# Side-chain recognition between a minibinder and a GNAT acetyltransferase

The target was a bacterial acetyltransferase of the GNAT family.

Target sequence: MTPILTISQASCDEDVVAAADLIDSRDDNHHPLDRAALAKARLLLLARLDGRLVGCGAIKAGDGEVAELGYLVVASQYRRLGIGARLTQARIDWARAQGIKLLWATVRAENQASRENLLKAGWQFYGDYLSIRGTGNTIGWYVLPLQQGLDIQALMAGPIGSRTPVSQGRGAHG

Starting minibinder: MSDNEELIVIKIPLPKGGVRPEDVIEAAKKAIEKVKAEKEKNPKIKKVKIEIIADDKDKPLRTFWIFFN

In silico complex, binder last:
Amino acid sequence: MTPILTISQASCDEDVVAAADLIDSRDDNHHPLDRAALAKARLLLLARLDGRLVGCGAIKAGDGEVAELGYLVVASQYRRLGIGARLTQARIDWARAQGIKLLWATVRAENQASRENLLKAGWQFYGDYLSIRGTGNTIGWYVLPLQQGLDIQALMAGPIGSRTPVSQGRGAHG
Amino acid sequence: MSDNEELIVIKIPLPKGGVRPEDVIEAAKKAIEKVKAEKEKNPKIKKVKIEIIADDKDKPLRTFWIFFN
Repeated sequence: MTPILTISQASCDEDVVAAADLIDSRDDNHHPLDRAALAKARLLLLARLDGRLVGCGAIKAGDGEVAELGYLVVASQYRRLGIGARLTQARIDWARAQGIKLLWATVRAENQASRENLLKAGWQFYGDYLSIRGTGNTIGWYVLPLQQGLDIQALMAGPIGSRTPVSQGRGAHG
Repeated sequence: MSDNEELIVIKIPLPKGGVRPEDVIEAAKKAIEKVKAEKEKNPKIKKVKIEIIADDKDKPLRTFWIFFN
């Protein structure tokens, strides 16, 4: 019997709870998940292997032409099976069908697996910015244009807001 | 022709607008059976996108993906 991976939209409250529990099961998360925010996600996908929940991924709340990917989690015993990449591709496919023009995602420096998944999926590094919440943490921002001819800087002006860019700062300016 | 990952898009139209949730579930079950039959006939299929489409709109009510190892 060949395992079948399925990816589908959350269709009931129990799906949202299951995704939230999976997200909260990560040992590196010190902040409680805002479950109300998750429930408002523009898209919440669940990945199941032979019916067992093994991963999730979302497009965060919003209704604009620019959307943020977030909440990508794969259960630790199921990593390195391509599930994260498939969740990312499914979110891209959905966003394209919805007419979304640009996707963005952020990666903390220590989250190498998520960064590699984004790069493998064809995402472009947009820039490093200081976290508005952190005490100097650098956050890498990545974008994926879904249409040709976009003014990416104009579209990202809202998401970036007043954040401070991190320059090449390897000792000296310039 | 290609032995890379094969993608098949299956669209299941529903007969009228105003569908019920159970109609969507039944359509998804039919789609899964079609996928299994197509996979048996063409073992090169690696992924299938399923779109369940209501009545007079092109926008799907539900989209899901099935991947084979």

Nothing was measured in an assay; all structures and effects on binding were computed predictions.

## 1. N69L

There was reason to expect that N69L would make binding much stronger. The starting design had no reliable placement on the target. In the mutant, the terminal leucine lay against target P3 and L5, and its backbone hydrogen-bonded to that of P3. A nonpolar side chain probably suited this patch better than a polar amide. The mutant became the running best.

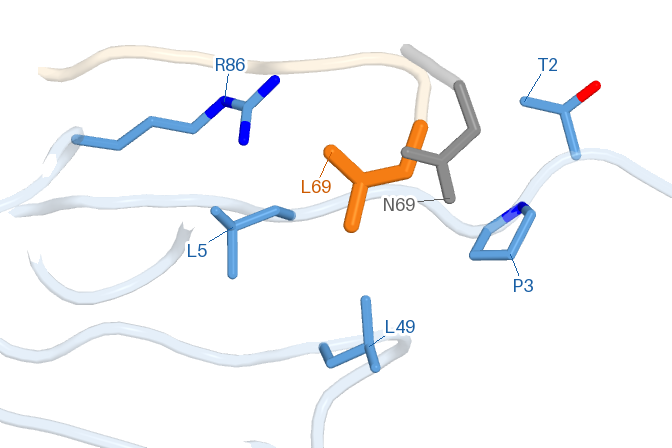
N69L near target P3, L5 and L49, with the old side chain gray, the new one orange and target residues blue. Dashes in these pictures mark polar contacts in a single prediction; the text goes by what most predictions agree on, which may be fewer bonds.

## 2. R62K/W65D

Predicted binding after R62K/W65D was worse than that of the running best. Binder position 62 traded packing against target Q9 for a hydrogen bond to S11. Binder D65 kept the backbone hydrogen bond to target I7 but lost the tryptophan's packing against I7, L45 and A90. Placing a small, charged group at this hydrophobic surface was a plausible cost, although neither mutation was tested alone.

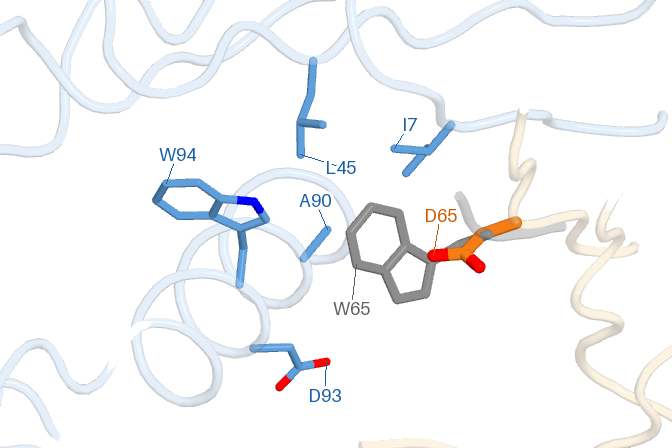
W65D with target I7, L45, A90, D93 and W94.

## 3. F67D/L69F

F67D/L69F was expected to weaken binding. The aspartate formed a salt bridge with target R86 but gave up the ring's contact with target I7, while binder F69 reached additionally to target L49 and L81. Binder K47 also came close to the like-charged target R86. Lost hydrophobic cover and charge repulsion may have outweighed the gains.

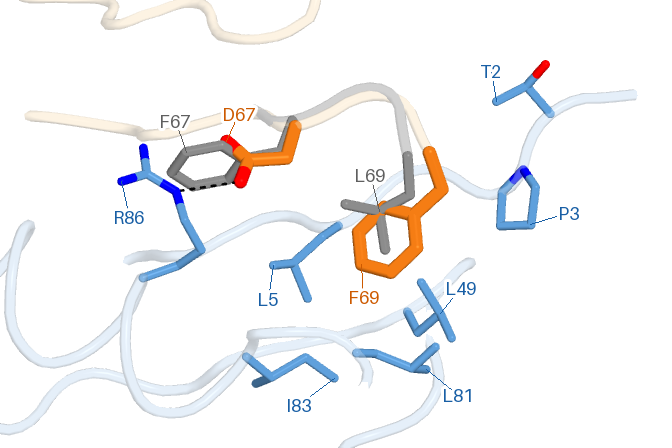
F67D/L69F with target P3, L5, L49, L81 and R86.

## 4. R62G/L69V

For this binder, R62G/L69V hindered predicted binding. Glycine lost the arginine's contact with target Q9, and valine retained target P3 but no longer reached L5. The shorter side chains, or the flexibility that glycine brings to a strand, could have been responsible.

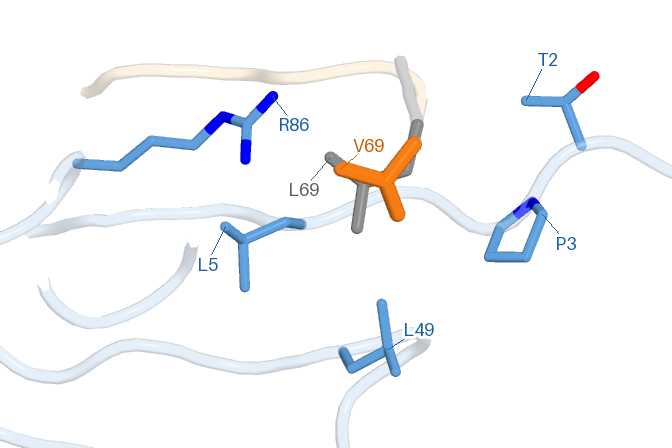
L69V with target P3, L5, L49 and R86.

## 5. W65K/I66V

With W65K/I66V, the modelled binder gripped the target less well. The lysine formed a salt bridge with target D93 but did not reproduce the tryptophan's packing against target I7, L45 and A90. Binder position 66 only grazed the target with either side chain. The ion pair seemed a poor exchange for a broad aromatic surface, though the valine may have contributed.

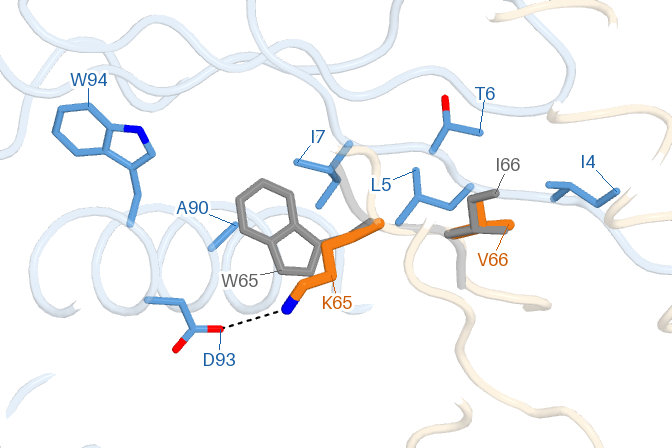
W65K/I66V with target T6, I7, A90 and D93.

## 6. K49T/W65R

Once K49T/W65R was in the sequence, predicted affinity was lower. The threonine lost the lysine's marginal contact with target D93. Binder R65 paired with that aspartate and still rested on target A90, but no longer on I7 or L45. All three charged replacements for binder W65 thus pointed to a need for hydrophobic bulk, although each came with a second mutation.

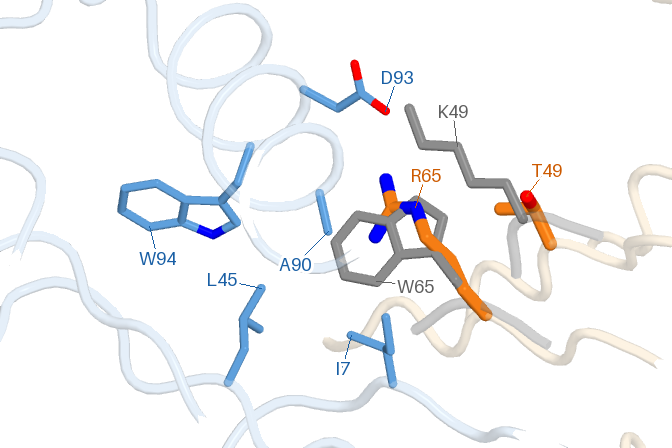
K49T/W65R with target I7, L45, A90 and D93.

## 7. R62F/L69Q

There were grounds to expect much weaker binding from R62F/L69Q. Binder R62 had lain against target Q9, and binder L69 against target P3 and L5, but the mutant could not be placed with confidence. The return of a terminal amide recalled the starting design and suggested that position 69 needed to be nonpolar, without excluding an effect of R62F.

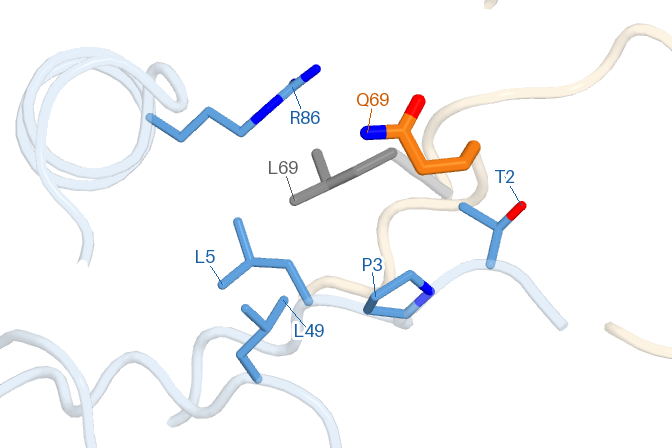
L69Q with target P3, L5, L49 and R86.

## 8. K59N/R62N

After K59N/R62N, computed binding fell below that of the running best. Binder K59 had reached from a loop to lie against target Q98 and hydrogen-bond to its backbone, whereas asparagine merely brushed A97 and Q98. Binder N62 likewise kept only faint contact with target Q9. Both amides were probably too short for these partners.

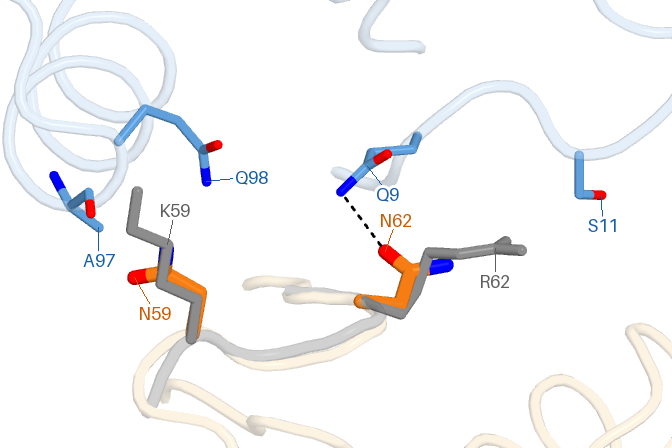
K59N/R62N with target Q9, S11, A97 and Q98.

## 9. F68I

F68I was expected to weaken binding greatly. The phenylalanine had rested on target I4, while the isoleucine met target T2 instead. This single mutation suggested that hydrophobicity alone was insufficient, and that a flat ring covered I4 better than a compact, branched side chain could.

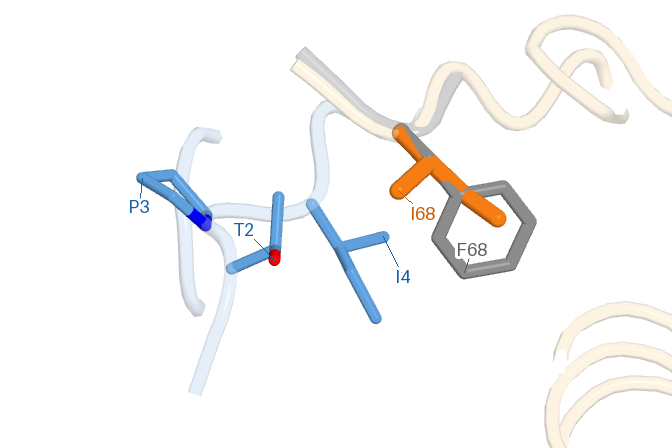
F68I with target T2, P3 and I4.

## 10. F67L

For this binder, F67L severely hindered predicted binding. Leucine kept both the backbone hydrogen bond to target L5 and the packing against target L5, I7 and R86, so the contacts did not explain the loss. The larger ring may have filled the same space more closely.

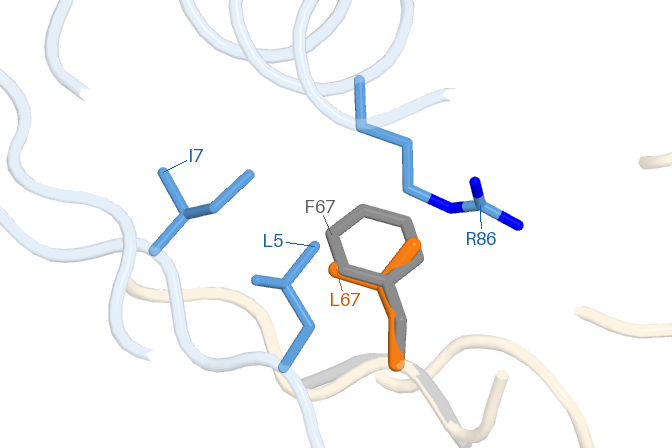
F67L with target L5, I7 and R86.

## 11. F68I/L69V

With F68I/L69V, the binder was predicted to grip the target far worse. The original pair had covered target P3, I4 and L5, but no dependable arrangement emerged for the mutant. F68I had already been costly alone, and shortening its neighbor probably loosened this end of the interface further.

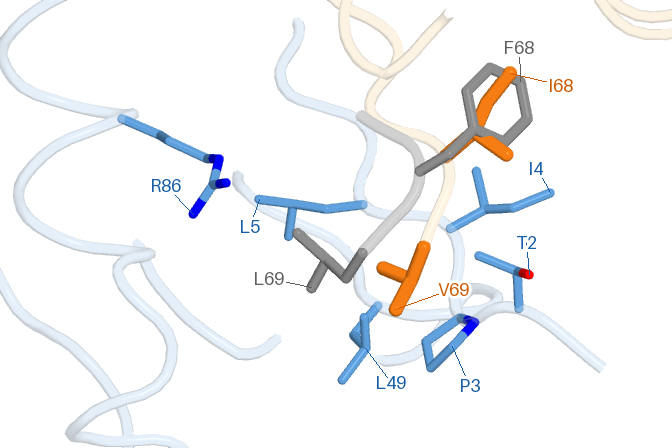
F68I/L69V, laid onto the earlier design's pose, with target P3, I4 and L5.

## 12. D56G/F64Y

Once D56G/F64Y was in the sequence, predicted affinity was higher. The tyrosine lay against target S8, as phenylalanine had, and binder loop position 56 made no lasting target contact before or after. Elsewhere, binder R62 and T63 gained hydrogen bonds to target Q9 and binder W65 settled against target D93, while binder L69 lost its packing on target P3. A small adjustment of the strand may have helped, but neither mutation could be credited separately. Both joined N69L in the running best.

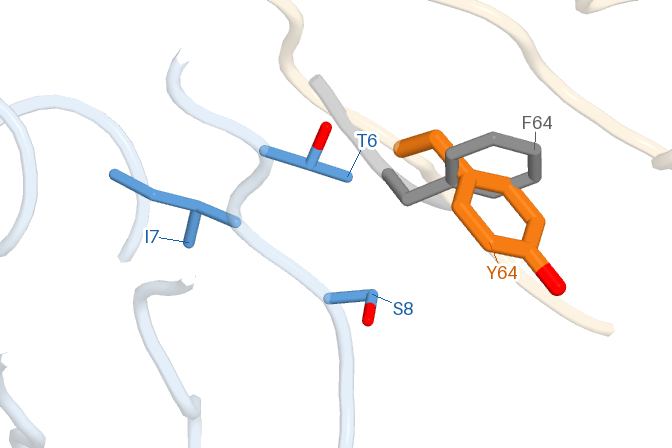
F64Y with target T6, I7 and S8.

## 13. R62M/F67Y

There was reason to expect that R62M/F67Y would make binding weaker. Methionine still lay against target Q9 but lacked the arginine's hydrogen bond to its backbone. Tyrosine retained target L5 and R86 but lost I7, perhaps because the hydroxyl shifted the ring. Either loss could have mattered.

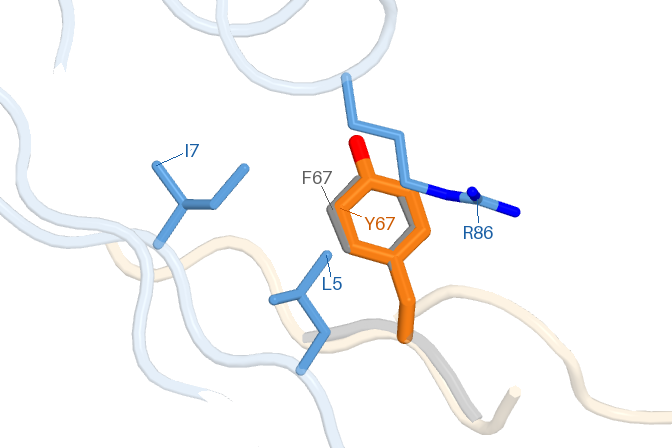
F67Y with target L5, I7 and R86.

## 14. K49S/T63H

Modelled binding after K49S/T63H was far worse than that of the running best. Serine gave up only a glancing contact with target D93. Histidine lost the hydrogen bond from binder T63 to target Q9, and binder R62 also lost its hydrogen bond and packing there. Release of this end of the strand was a likely cause, though the two mutations were not separated.

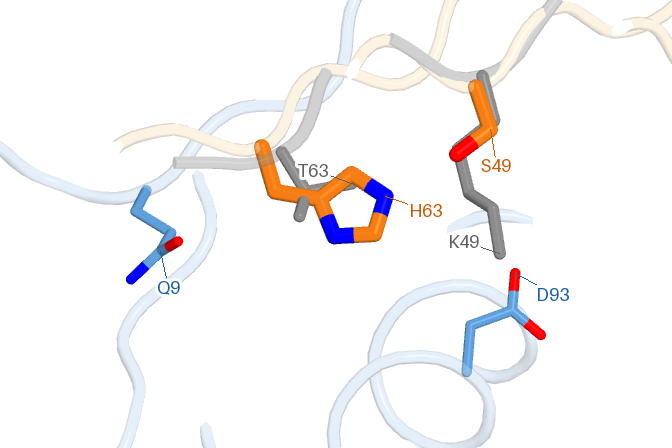
K49S/T63H with target Q9 and D93.

## 15. I66V

I66V was expected to weaken binding. Both side chains only skimmed target I4, L5 and T6, leaving no clear explanation in the contacts. Even removal of one methyl group at the margin carried a cost, which may also have contributed in mutant 5.

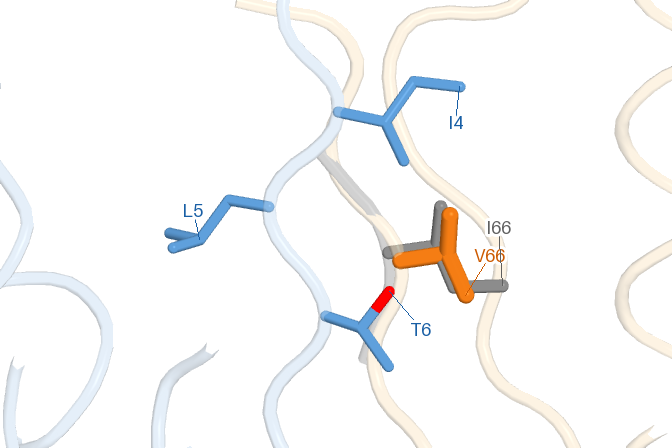
I66V with target I4, L5 and T6.

## 16. I66N/L69V

For this binder, I66N/L69V was predicted to hinder binding greatly. Binder I66 had skirted the target strand and binder L69 had rested on target L5, but the mutant had no reliable position. Asparagine favors strands less than isoleucine does, and valine had fallen short of L5 in mutant 4, so both may have contributed.

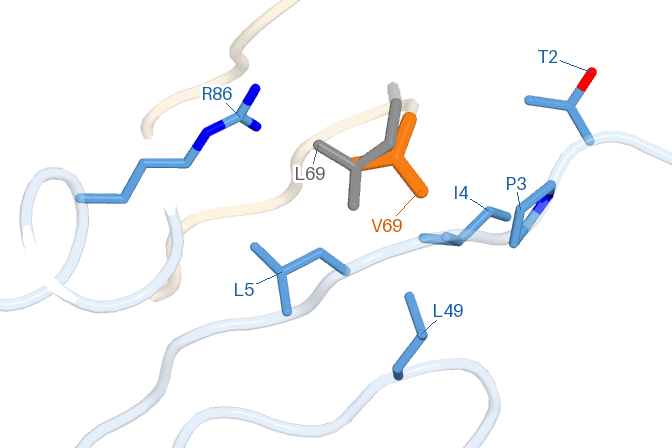
L69V with target P3, I4, L5 and L49.

## 17. A28F/V48A

With A28F/V48A, the modelled binder gripped the target better. F28, in the binder's first helix, just reached target T6, whereas the alanine had made no stable contact. Binder position 48 remained out of steady contact. Binder I66 now packed against target T6, and binder L69 against target L49. Repacking within the binder may have seated its strand better, though the share of each mutation was unresolved. Both were carried into the running best.

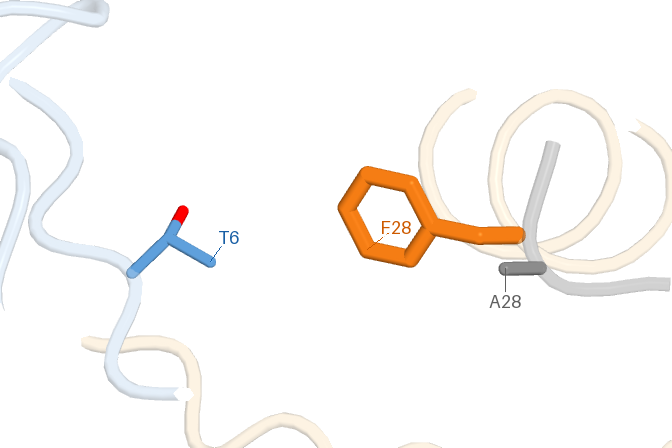
A28F with target T6.

## 18. Y64T

Once Y64T was in the sequence, computed affinity was lower. Threonine still met target S8, but binder R62, I66 and L69 lost their packing against target Q9, T6 and L49, respectively. The aromatic ring may therefore have helped position the whole strand.

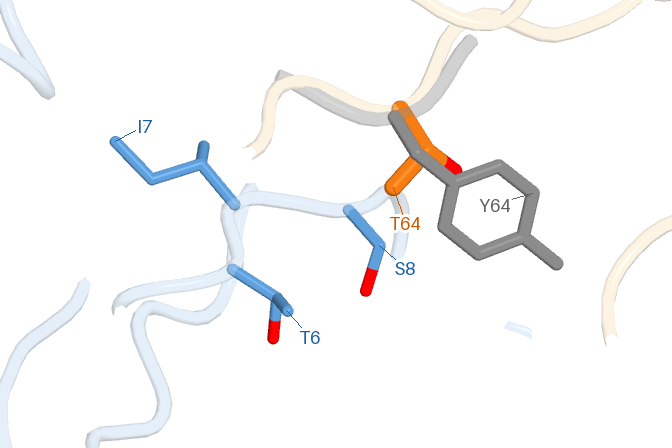
Y64T with target T6, I7 and S8.

## What the predictions favored

The best design was mutant 17, which carried A28F/V48A/D56G/F64Y/N69L and was predicted to bind far better than the starting design.

Final sequence: MSDNEELIVIKIPLPKGGVRPEDVIEAFKKAIEKVKAEKEKNPKIKKAKIEIIADGKDKPLRTYWIFFL

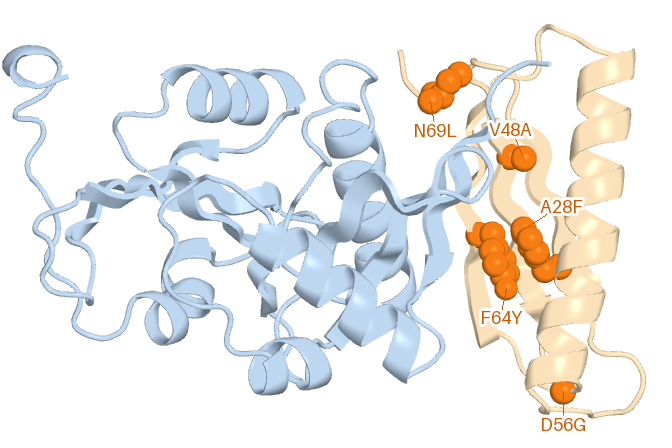
The final complex, with the target pale blue, the binder pale orange and side chains that differ from the start as orange spheres.

The predictions favored a binder strand paired with the target's N-terminal strand, through backbone hydrogen bonds from binder W65, F67 and L69 to target I7, L5 and P3. Their side chains formed a hydrophobic face. Tryptophan at 65 covered target I7, L45, A90 and W94 and hydrogen-bonded to D93; phenylalanine at 67 met target L5, I7 and R86; and leucine at 69 met target L5, L49 and R86.

On the other face, the preference was for an aromatic residue at binder position 64 over target S8, isoleucine at 66 over target T6, and phenylalanine at 68 over target I4. The polar end favored hydrogen bonds from binder R62 and T63 to target Q9.

The predictions disfavored smaller side chains at binder positions 64, 66, 67 and 68, even conservative hydrophobic replacements at the last three. Less certainly, because the evidence came largely from paired mutations, they disfavored charge at 65 or 67, a short or polar residue at 69, and replacement of R62 or T63. No mutant that exchanged aromatic packing for a salt bridge improved predicted binding.